The target, a GGDEF domain-containing protein from Alphaproteobacteria: MKMLWVDNDSYFGPDRRRKLGGLRVRERRRYNCAGHPPPLSTALRQLRMRILDARGPAAATLSDRAYAVASLADAQGEHDAAHELSTFAAAALRGRNQDMRSVLYLDLDRVHAAMNTA

The starting design, an 80-residue minibinder: SSSSSSSASSLENDRLFQELLELVDEDPKKYAPLARKRSGDGGLSLKEVLEKAATPDSDEEFAKFLREVQRDVAAVVAAQ

Predicted structure:
Amino acid sequence: MKMLWVDNDSYFGPDRRRKLGGLRVRERRRYNCAGHPPPLSTALRQLRMRILDARGPAAATLSDRAYAVASLADAQGEHDAAHELSTFAAAALRGRNQDMRSVLYLDLDRVHAAMNTA
Amino acid sequence: SSSSSSSASSLENDRLFQELLELVDEDPKKYAPLARKRSGDGGLSLKEVLEKAATPDSDEEFAKFLREVQRDVAAVVAAQ
């Protein structure tokens, strides 16, 4: 509930600004219009779609998004899912120069499984 | 049989989404007529149409869209 969220081309995750001009209305107007985090189901869907093209810079972006989703899962008490998301994120980055689709899809299935047992 | 578990259907829908993306990526030209149908006059590939469908927060709308695309893709595969 207190978590502000950013989703744009260059950053996805919790709003980590401390004092970017204080209360000014600059980027806050753009980002805070969508400032609530997505449901975990939507966030996981978006990770899955990115697996197909997750090579090079796109794999690094996928890894960054996955770590952000892990923090979202932790904030919601889904700690096992957060752990599996961190595993996914690390695998995506480590394997960015190869076809990791099978591994990454399995890791996401484990995230779903961890959420369903709660 | 009729299953009513919503958590299980979320994973099922994500796996279907994955299957459709992979299938379309293998041979995008095969699905060009479906892309026109689903994108309207937008000129998007079916892969791009599927990727846009991941944006809505409504799991129900996502599932409905996936079932429609799955049906259309199956018809194309069967015809070829």

The site is largely helical. The target's Arg45 and Arg48 offer positive charges and long side chains to pack against, Met49 and Leu52 offer hydrophobic surface, and Ser41, Gln46 and Asp53 supply polar groups. Tyr105, Asp109 and His112 contribute from farther along the target's chain. The binder lays its first helix across both stretches, while its third and fourth helices meet the region around Arg45.

All structures here are computed, and every change in binding is a prediction, not a measurement. Each mutant is made from and compared with the best design so far, called the parent sequence. Mutations are always in the binder.

## Mutant 1: positions 51 and 57

What happens on changing Glu51 to Thr and Asp57 to Ser?

Predicted binding is essentially unchanged. In the third helix, Thr51 keeps the contact with the target's Met49 and removes a negative charge near its Asp53. Loop residue 57 trades contact with the target's Pro39 for a backbone hydrogen bond to Arg45. Losses elsewhere, including the hydrogen bond from binder Asp14 to target His112, may offset any benefit. Neither mutation is kept.

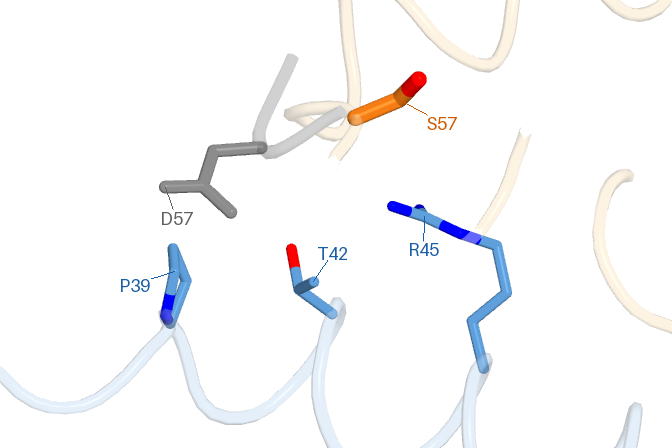
Asp57 to Ser, with the old side chain gray, the new one orange, and the target's Pro39, Thr42 and Arg45 blue. In every panel, a dashed line is a polar contact in that particular model; the description keeps to bonds found in a majority of the models.

## Mutant 2: position 56

How does Pro56 to Glu, at the end of the third helix, affect the design?

Predicted binding is improved, and this becomes the parent sequence. Pro56 makes a backbone hydrogen bond to the target's Arg45, whereas Glu56 has no lasting partner on the target. However, the binder's Asp57 backbone now bonds to Arg45, its Thr55 bonds to target Gln46, and its Asp14 forms a salt bridge with target Arg48. Removing the rigid proline may let neighbouring residues settle more favorably.

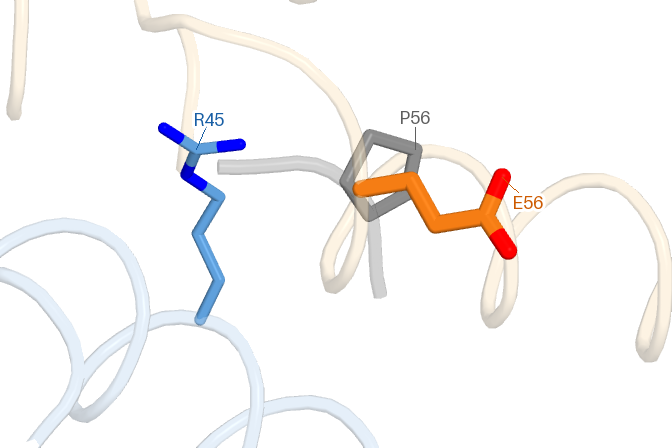
Pro56 to Glu, shown with the target's Arg45.

## Mutant 3: position 62

What does Phe62 to Gln do in the fourth helix?

Predicted affinity is much lower. Phe62 rests against the target's Arg45, and glutamine keeps that contact and even adds a hydrogen bond. Yet the binder's Asp57 loses its backbone bond to the same arginine. A flat aromatic ring plausibly supports Arg45 in a way that a flexible, polar side chain cannot.

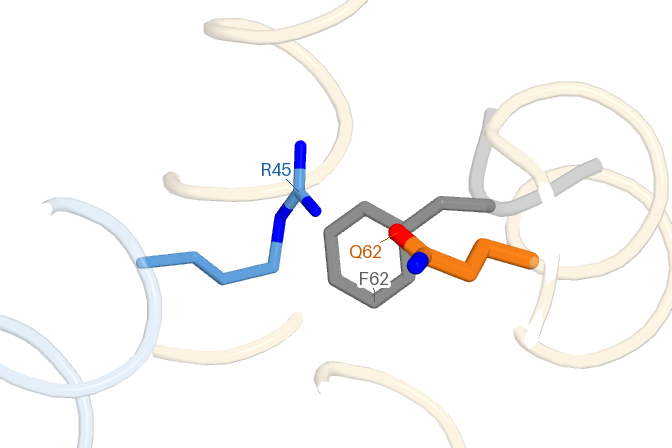
Phe62 to Gln beside the target's Arg45.

## Mutant 4: positions 18 and 51

How does the design fare with Gln18 to Asp and Glu51 to Ile?

It is expected to be a far weaker binder. In the parent sequence, Gln18 hydrogen-bonds to the target's Arg48 and lies against Tyr105, while Glu51 touches target Met49. The mutant cannot be placed reliably on the target, so its contacts are unknown. Aspartate may be too short to replace glutamine, but either mutation could be responsible.

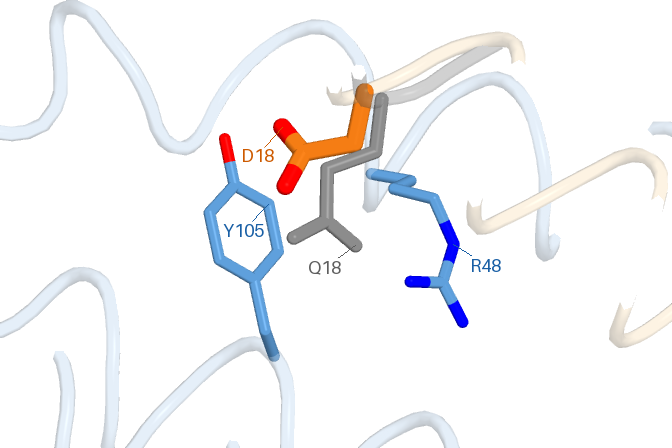
Gln18 to Asp, with the mutant laid onto the earlier design's pose near the target's Arg48 and Tyr105.

## Mutant 5: position 17

What follows from enlarging a ring in the first helix, Phe17 to Trp?

Predicted binding is sharply reduced. Phe17 sits against the target's Arg45 and Met49. Tryptophan keeps Met49 but meets Arg48 in place of Arg45. The binder's Leu21 also loses touch with Met49, and its Thr55 loses the hydrogen bond to target Gln46, suggesting that the larger ring disturbs the surrounding fit.

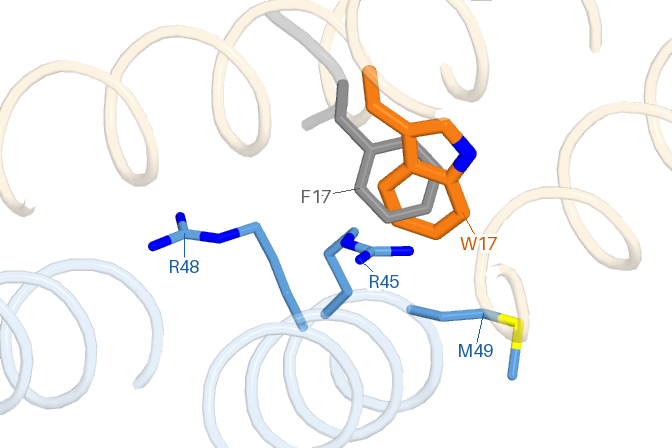
Phe17 to Trp among the target's Arg45, Arg48 and Met49.

## Mutant 6: positions 14 and 62

What is the effect of pairing Asp14 to Glu with Phe62 to Ala?

The pair lowers predicted affinity. Glu14 preserves the salt bridge to the target's Arg48 and the hydrogen bond to His112, and also reaches the target's Leu44 and Arg45. Ala62 is left with almost none of the ring's contact with Arg45. Losing the ring is a likely cause, in line with Phe62 to Gln, though Glu14 is not tested alone.

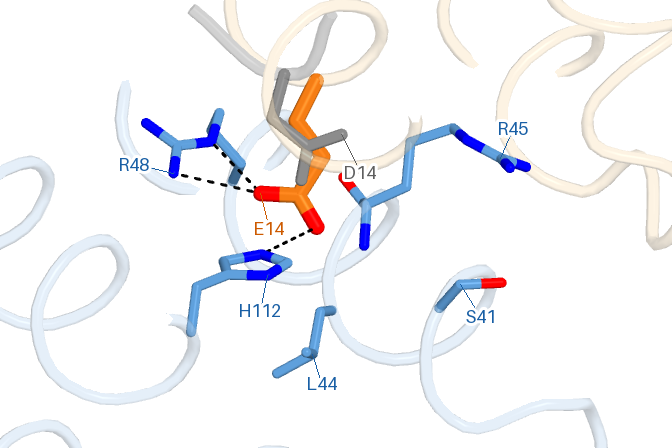
Asp14 to Glu, with the target's Leu44, Arg45, Arg48 and His112.

## Mutant 7: positions 10 and 57

What comes of introducing two leucines, Ser10 to Leu and Asp57 to Leu?

This mutant is expected to be a stronger binder, and both mutations enter the parent sequence. In the first helix, Ser10 only grazes the target's His112, whereas Leu10 rests against its Ser41. Residue 57 keeps its backbone hydrogen bond to target Arg45, which needs no particular side chain. Added packing or leucine's preference for helices may help at position 10, but the two effects cannot be separated.

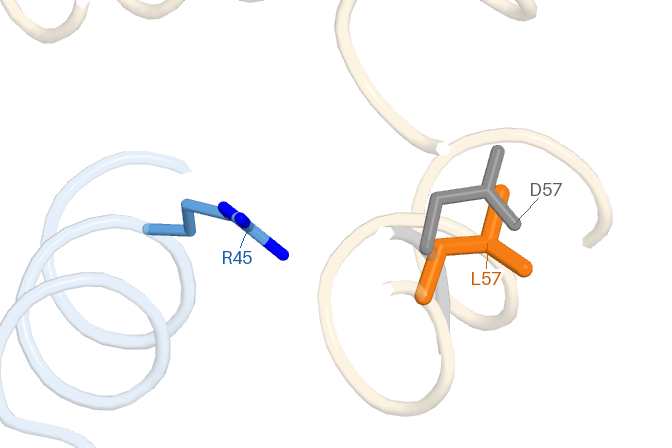
Asp57 to Leu near the target's Arg45.

## Mutant 8: position 5

Does Ser5 to Leu, in the loop at the start of the binder, make a difference?

Predicted affinity is higher, and Leu5 is carried forward. Neither serine nor leucine makes a persistent contact with the target here, so the contacts do not explain the gain.

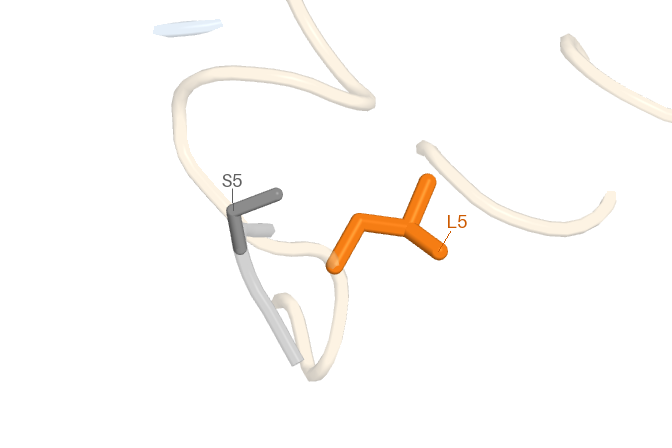
Ser5 to Leu, with the old binder laid onto the new pose and no target residue close enough to draw.

## Mutant 9: positions 14 and 57

How does the interface respond to Asp14 to Trp together with Leu57 to Trp?

Predicted binding is greatly reduced. Trp14 still touches the target's Arg48 and His112, but the salt bridge and hydrogen bond are gone, and the binder's Leu11 loses contact with His112. Trp57 retains the backbone bond to target Arg45. This points to position 14, where a bulky neutral ring replaces a small acid, although Trp57 may also contribute.

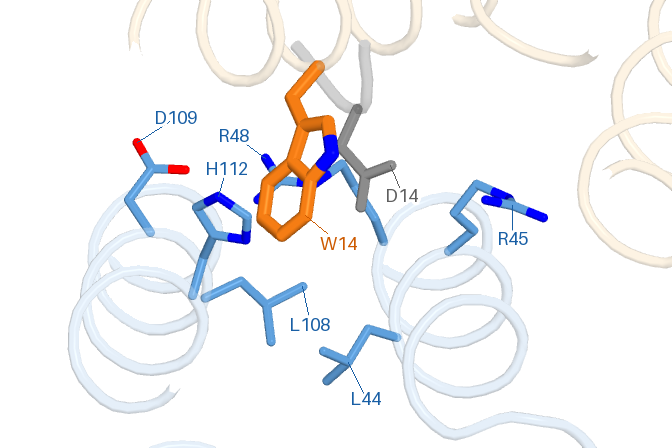
Asp14 to Trp, with target residues including Arg45, Arg48, Asp109 and His112.

## Mutant 10: positions 10 and 54

What do Leu10 to Val and Ala54 to Val do together?

A much weaker binder is expected. Position 10 only skims the target, both in the current parent sequence and with valine. In the third helix, Val54 touches the target's Gln46 and Met49 as well as Arg45, but binder residues 54 and 57 lose their backbone bonds to Arg45. The binder's Asp14 also switches its salt bridge from Arg48 to Arg45. Branched valine may crowd a close backbone approach, though neither mutation is tested alone.

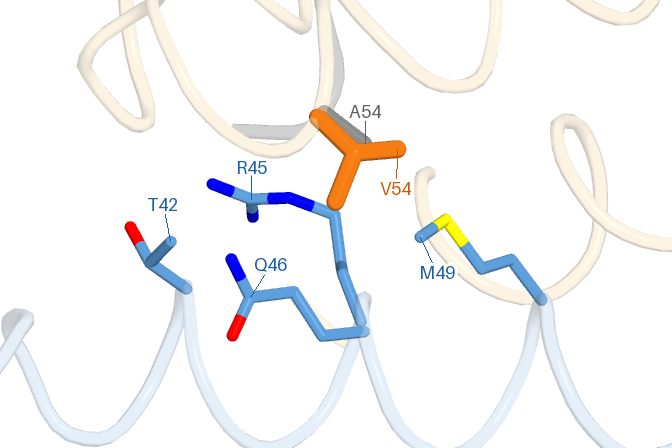
Ala54 to Val among the target's Thr42, Arg45, Gln46 and Met49.

## Mutant 11: position 44

What is the result of Leu44 to Met in a binder loop?

Predicted binding stays about the same, and leucine is retained. Neither side chain engages the target steadily, so exchanging one hydrophobic residue for another probably leaves the interface undisturbed.

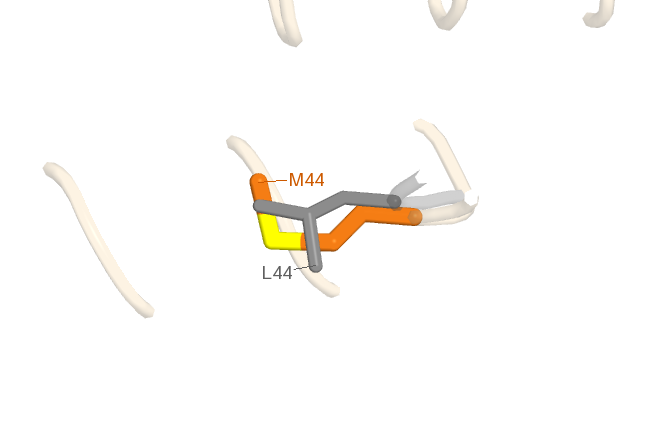
The binder's Leu44 to Met, with no target residue near enough to draw.

## Mutant 12: position 57

How does Leu57 to His compare with the parent sequence?

Predicted affinity is essentially unchanged, so Leu57 stays. Histidine makes the same backbone hydrogen bond to the target's Arg45. An interaction through the main chain would explain why such different side chains serve about equally well.

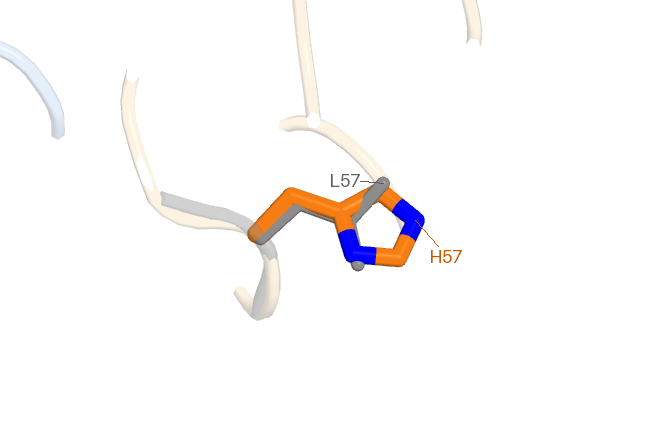
Leu57 to His, with no target residue close enough to be shown.

## Mutant 13: position 18

What happens with Gln18 to Trp in the first helix?

Predicted binding is reduced. Tryptophan keeps contact with the target's Arg48 and Tyr105 and extends to its Ile51, Leu52 and Arg101, but gives up the hydrogen bond to Arg48. Glutamine's side-chain oxygen can accept a bond from arginine, and that pairing appears to be worth more than the extra surface covered.

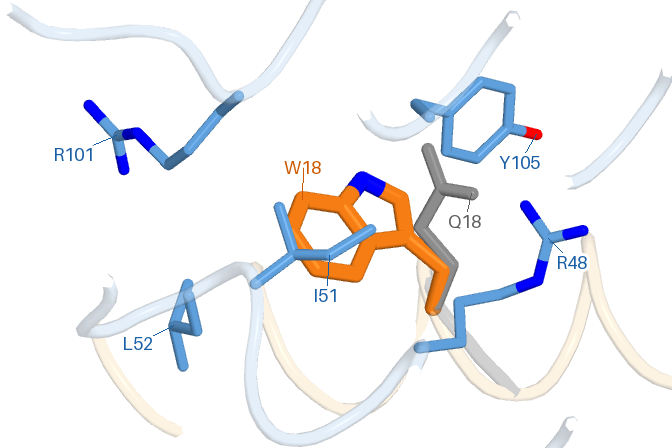
Gln18 to Trp, with the target's Arg48, Ile51, Leu52, Arg101 and Tyr105.

## Mutant 14: position 58

Does adding a negative charge through Ser58 to Asp matter?

There is no clear change in predicted binding, and the mutation is not kept. Both side chains at this loop position merely brush the target's Arg45. The acid forms no salt bridge, suggesting that being near an opposite charge is not enough.

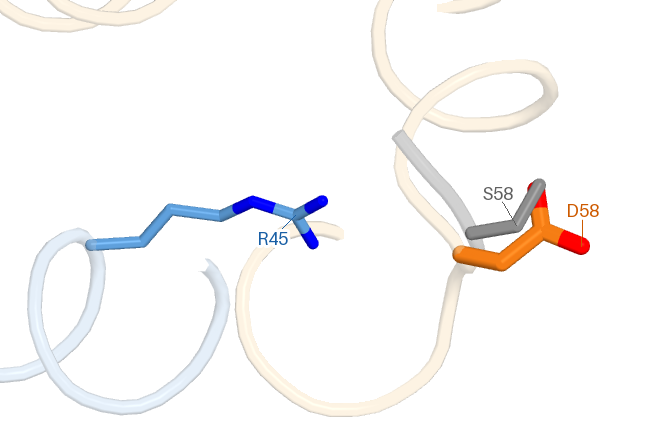
Ser58 to Asp near the target's Arg45.

## Mutant 15: position 14

What does Asp14 to His do?

The mutant is expected to bind more weakly. Histidine keeps the hydrogen bond to the target's His112 and adds contact with its Leu44 and Arg45, but loses the salt bridge to Arg48. Because this mutation comes alone, it is the clearest sign that a negative charge matters at position 14.

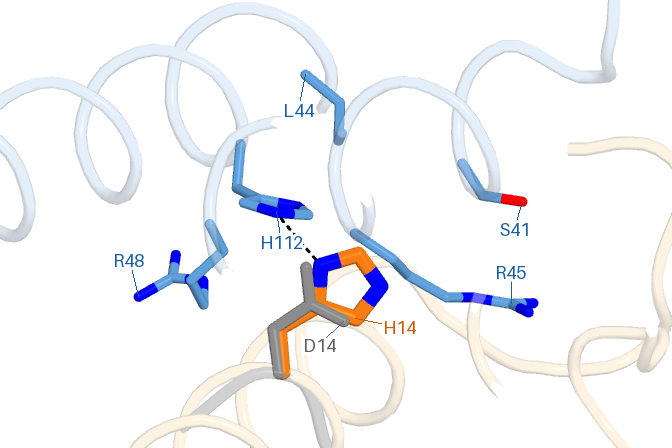
Asp14 to His among the target's Leu44, Arg45, Arg48 and His112.

## Mutant 16: position 55

What is the effect of trimming Thr55 to Ser in the third helix?

Predicted affinity remains about level, and Thr55 is retained. Both residues carry a hydroxyl and both hydrogen-bond to the target's Gln46, so threonine's extra methyl group seems to add little.

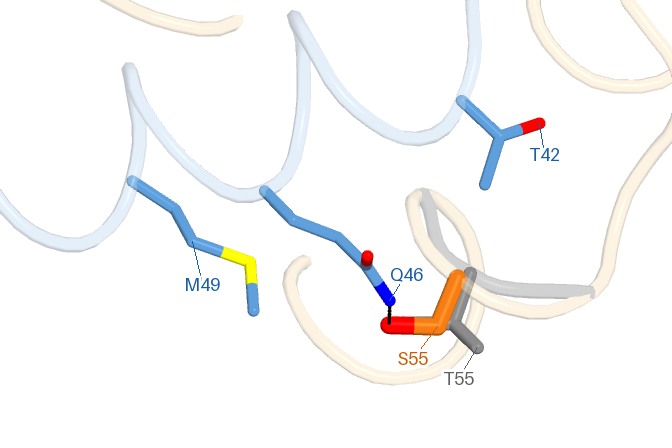
Thr55 to Ser, with the target's Thr42, Gln46 and Met49.

## Mutant 17: position 59

How does Asp59 to Trp fare in the fourth helix?

Predicted affinity is lower. Asp59 hydrogen-bonds to the target's Ser41 and forms a salt bridge with Arg45. Tryptophan, despite its size, makes only glancing contact with either. A small acid appears better matched to this polar, positively charged spot.

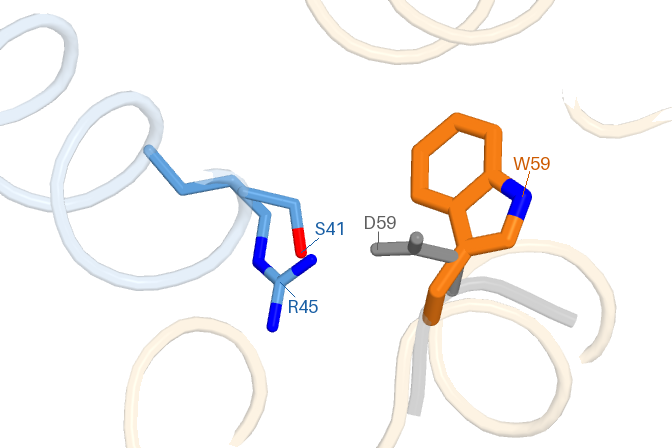
Asp59 to Trp beside the target's Ser41 and Arg45.

## Mutant 18: position 25

What follows from Asp25 to Val in the first helix?

Binding is predicted to be much the same, so Asp25 stays. Either residue lies against the target's Leu52. A hydrophobic side chain might seem the more natural partner for leucine, but valine gains no new contact.

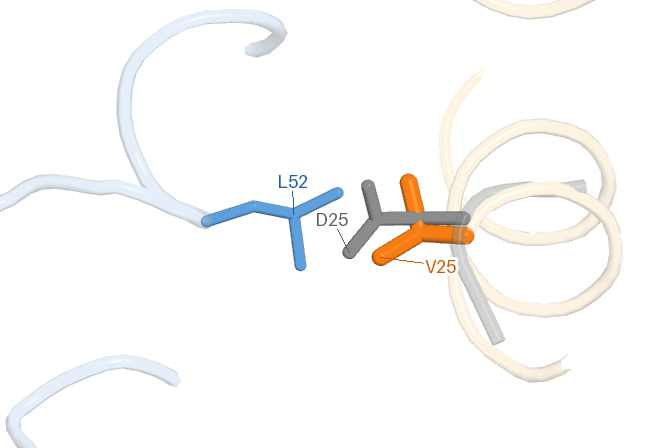
Asp25 to Val next to the target's Leu52.

## Mutant 19: position 51

What does Glu51 to Met change?

Predicted binding is about unchanged, and Glu51 is kept. Methionine rests against the target's Met49, as glutamate does. The contact probably relies on the carbon portion of the side chain and depends little on charge.

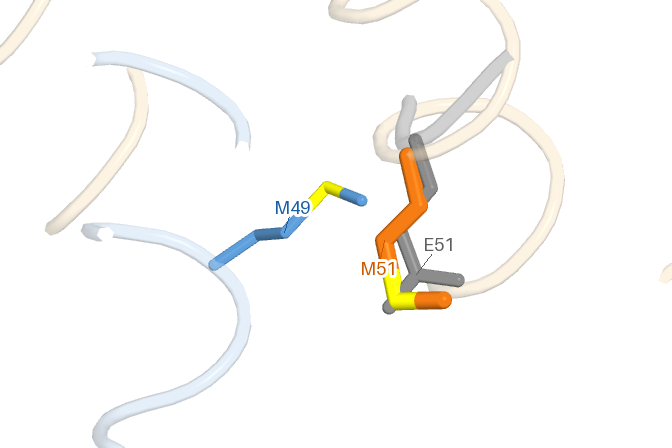
Glu51 to Met beside the target's Met49.

## What the target wants from a binder

The best design overall is mutant 8, which carries Ser5 to Leu, Ser10 to Leu, Pro56 to Glu and Asp57 to Leu. It is expected to be a far stronger binder than the starting design, and its interface is modelled with confidence.

Its sequence: SSSSLSSASLLENDRLFQELLELVDEDPKKYAPLARKRSGDGGLSLKEVLEKAATELSDEEFAKFLREVQRDVAAVVAAQ

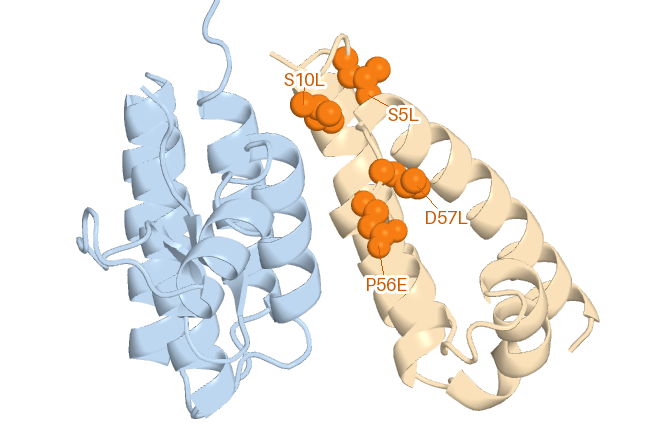
The whole final complex, with the target pale blue, the binder pale orange, and side chains that differ from the start as orange spheres.

The predictions favor a binder built around the target's Arg45 and Arg48. Each arginine pairs with an acid: binder Asp14 links Arg48 with target His112, and binder Asp59 links Arg45 with target Ser41. Glutamine at binder position 18 supplies a hydrogen bond to Arg48. Phenylalanine is favored at 17, against the target's Arg45 and Met49, and at 62, against Arg45. The binder's Leu11 and Leu21 add packing, and its Arg15 and Lys47 pair with the target's Asp109 and Asp53 respectively, though no mutant tests these positions.

The predictions also favor keeping the backbone of binder residues 54 and 57 within bonding reach of Arg45, probably helped by a small side chain at 54, with glutamate in preference to proline at 56. Either threonine or serine suits position 55, opposite the target's Gln46. Binder positions 25, 44, 51, 57 and 58 allow some variation, and leucine is favored at 5 for reasons the contacts do not reveal.

The changes to avoid, by these predictions, are removing the acid at 14 or 59, placing tryptophan at 17 or 18, and losing the ring at 62. At this site, touching more of the target does not appear to make up for a lost salt bridge or a well-placed hydrogen bond.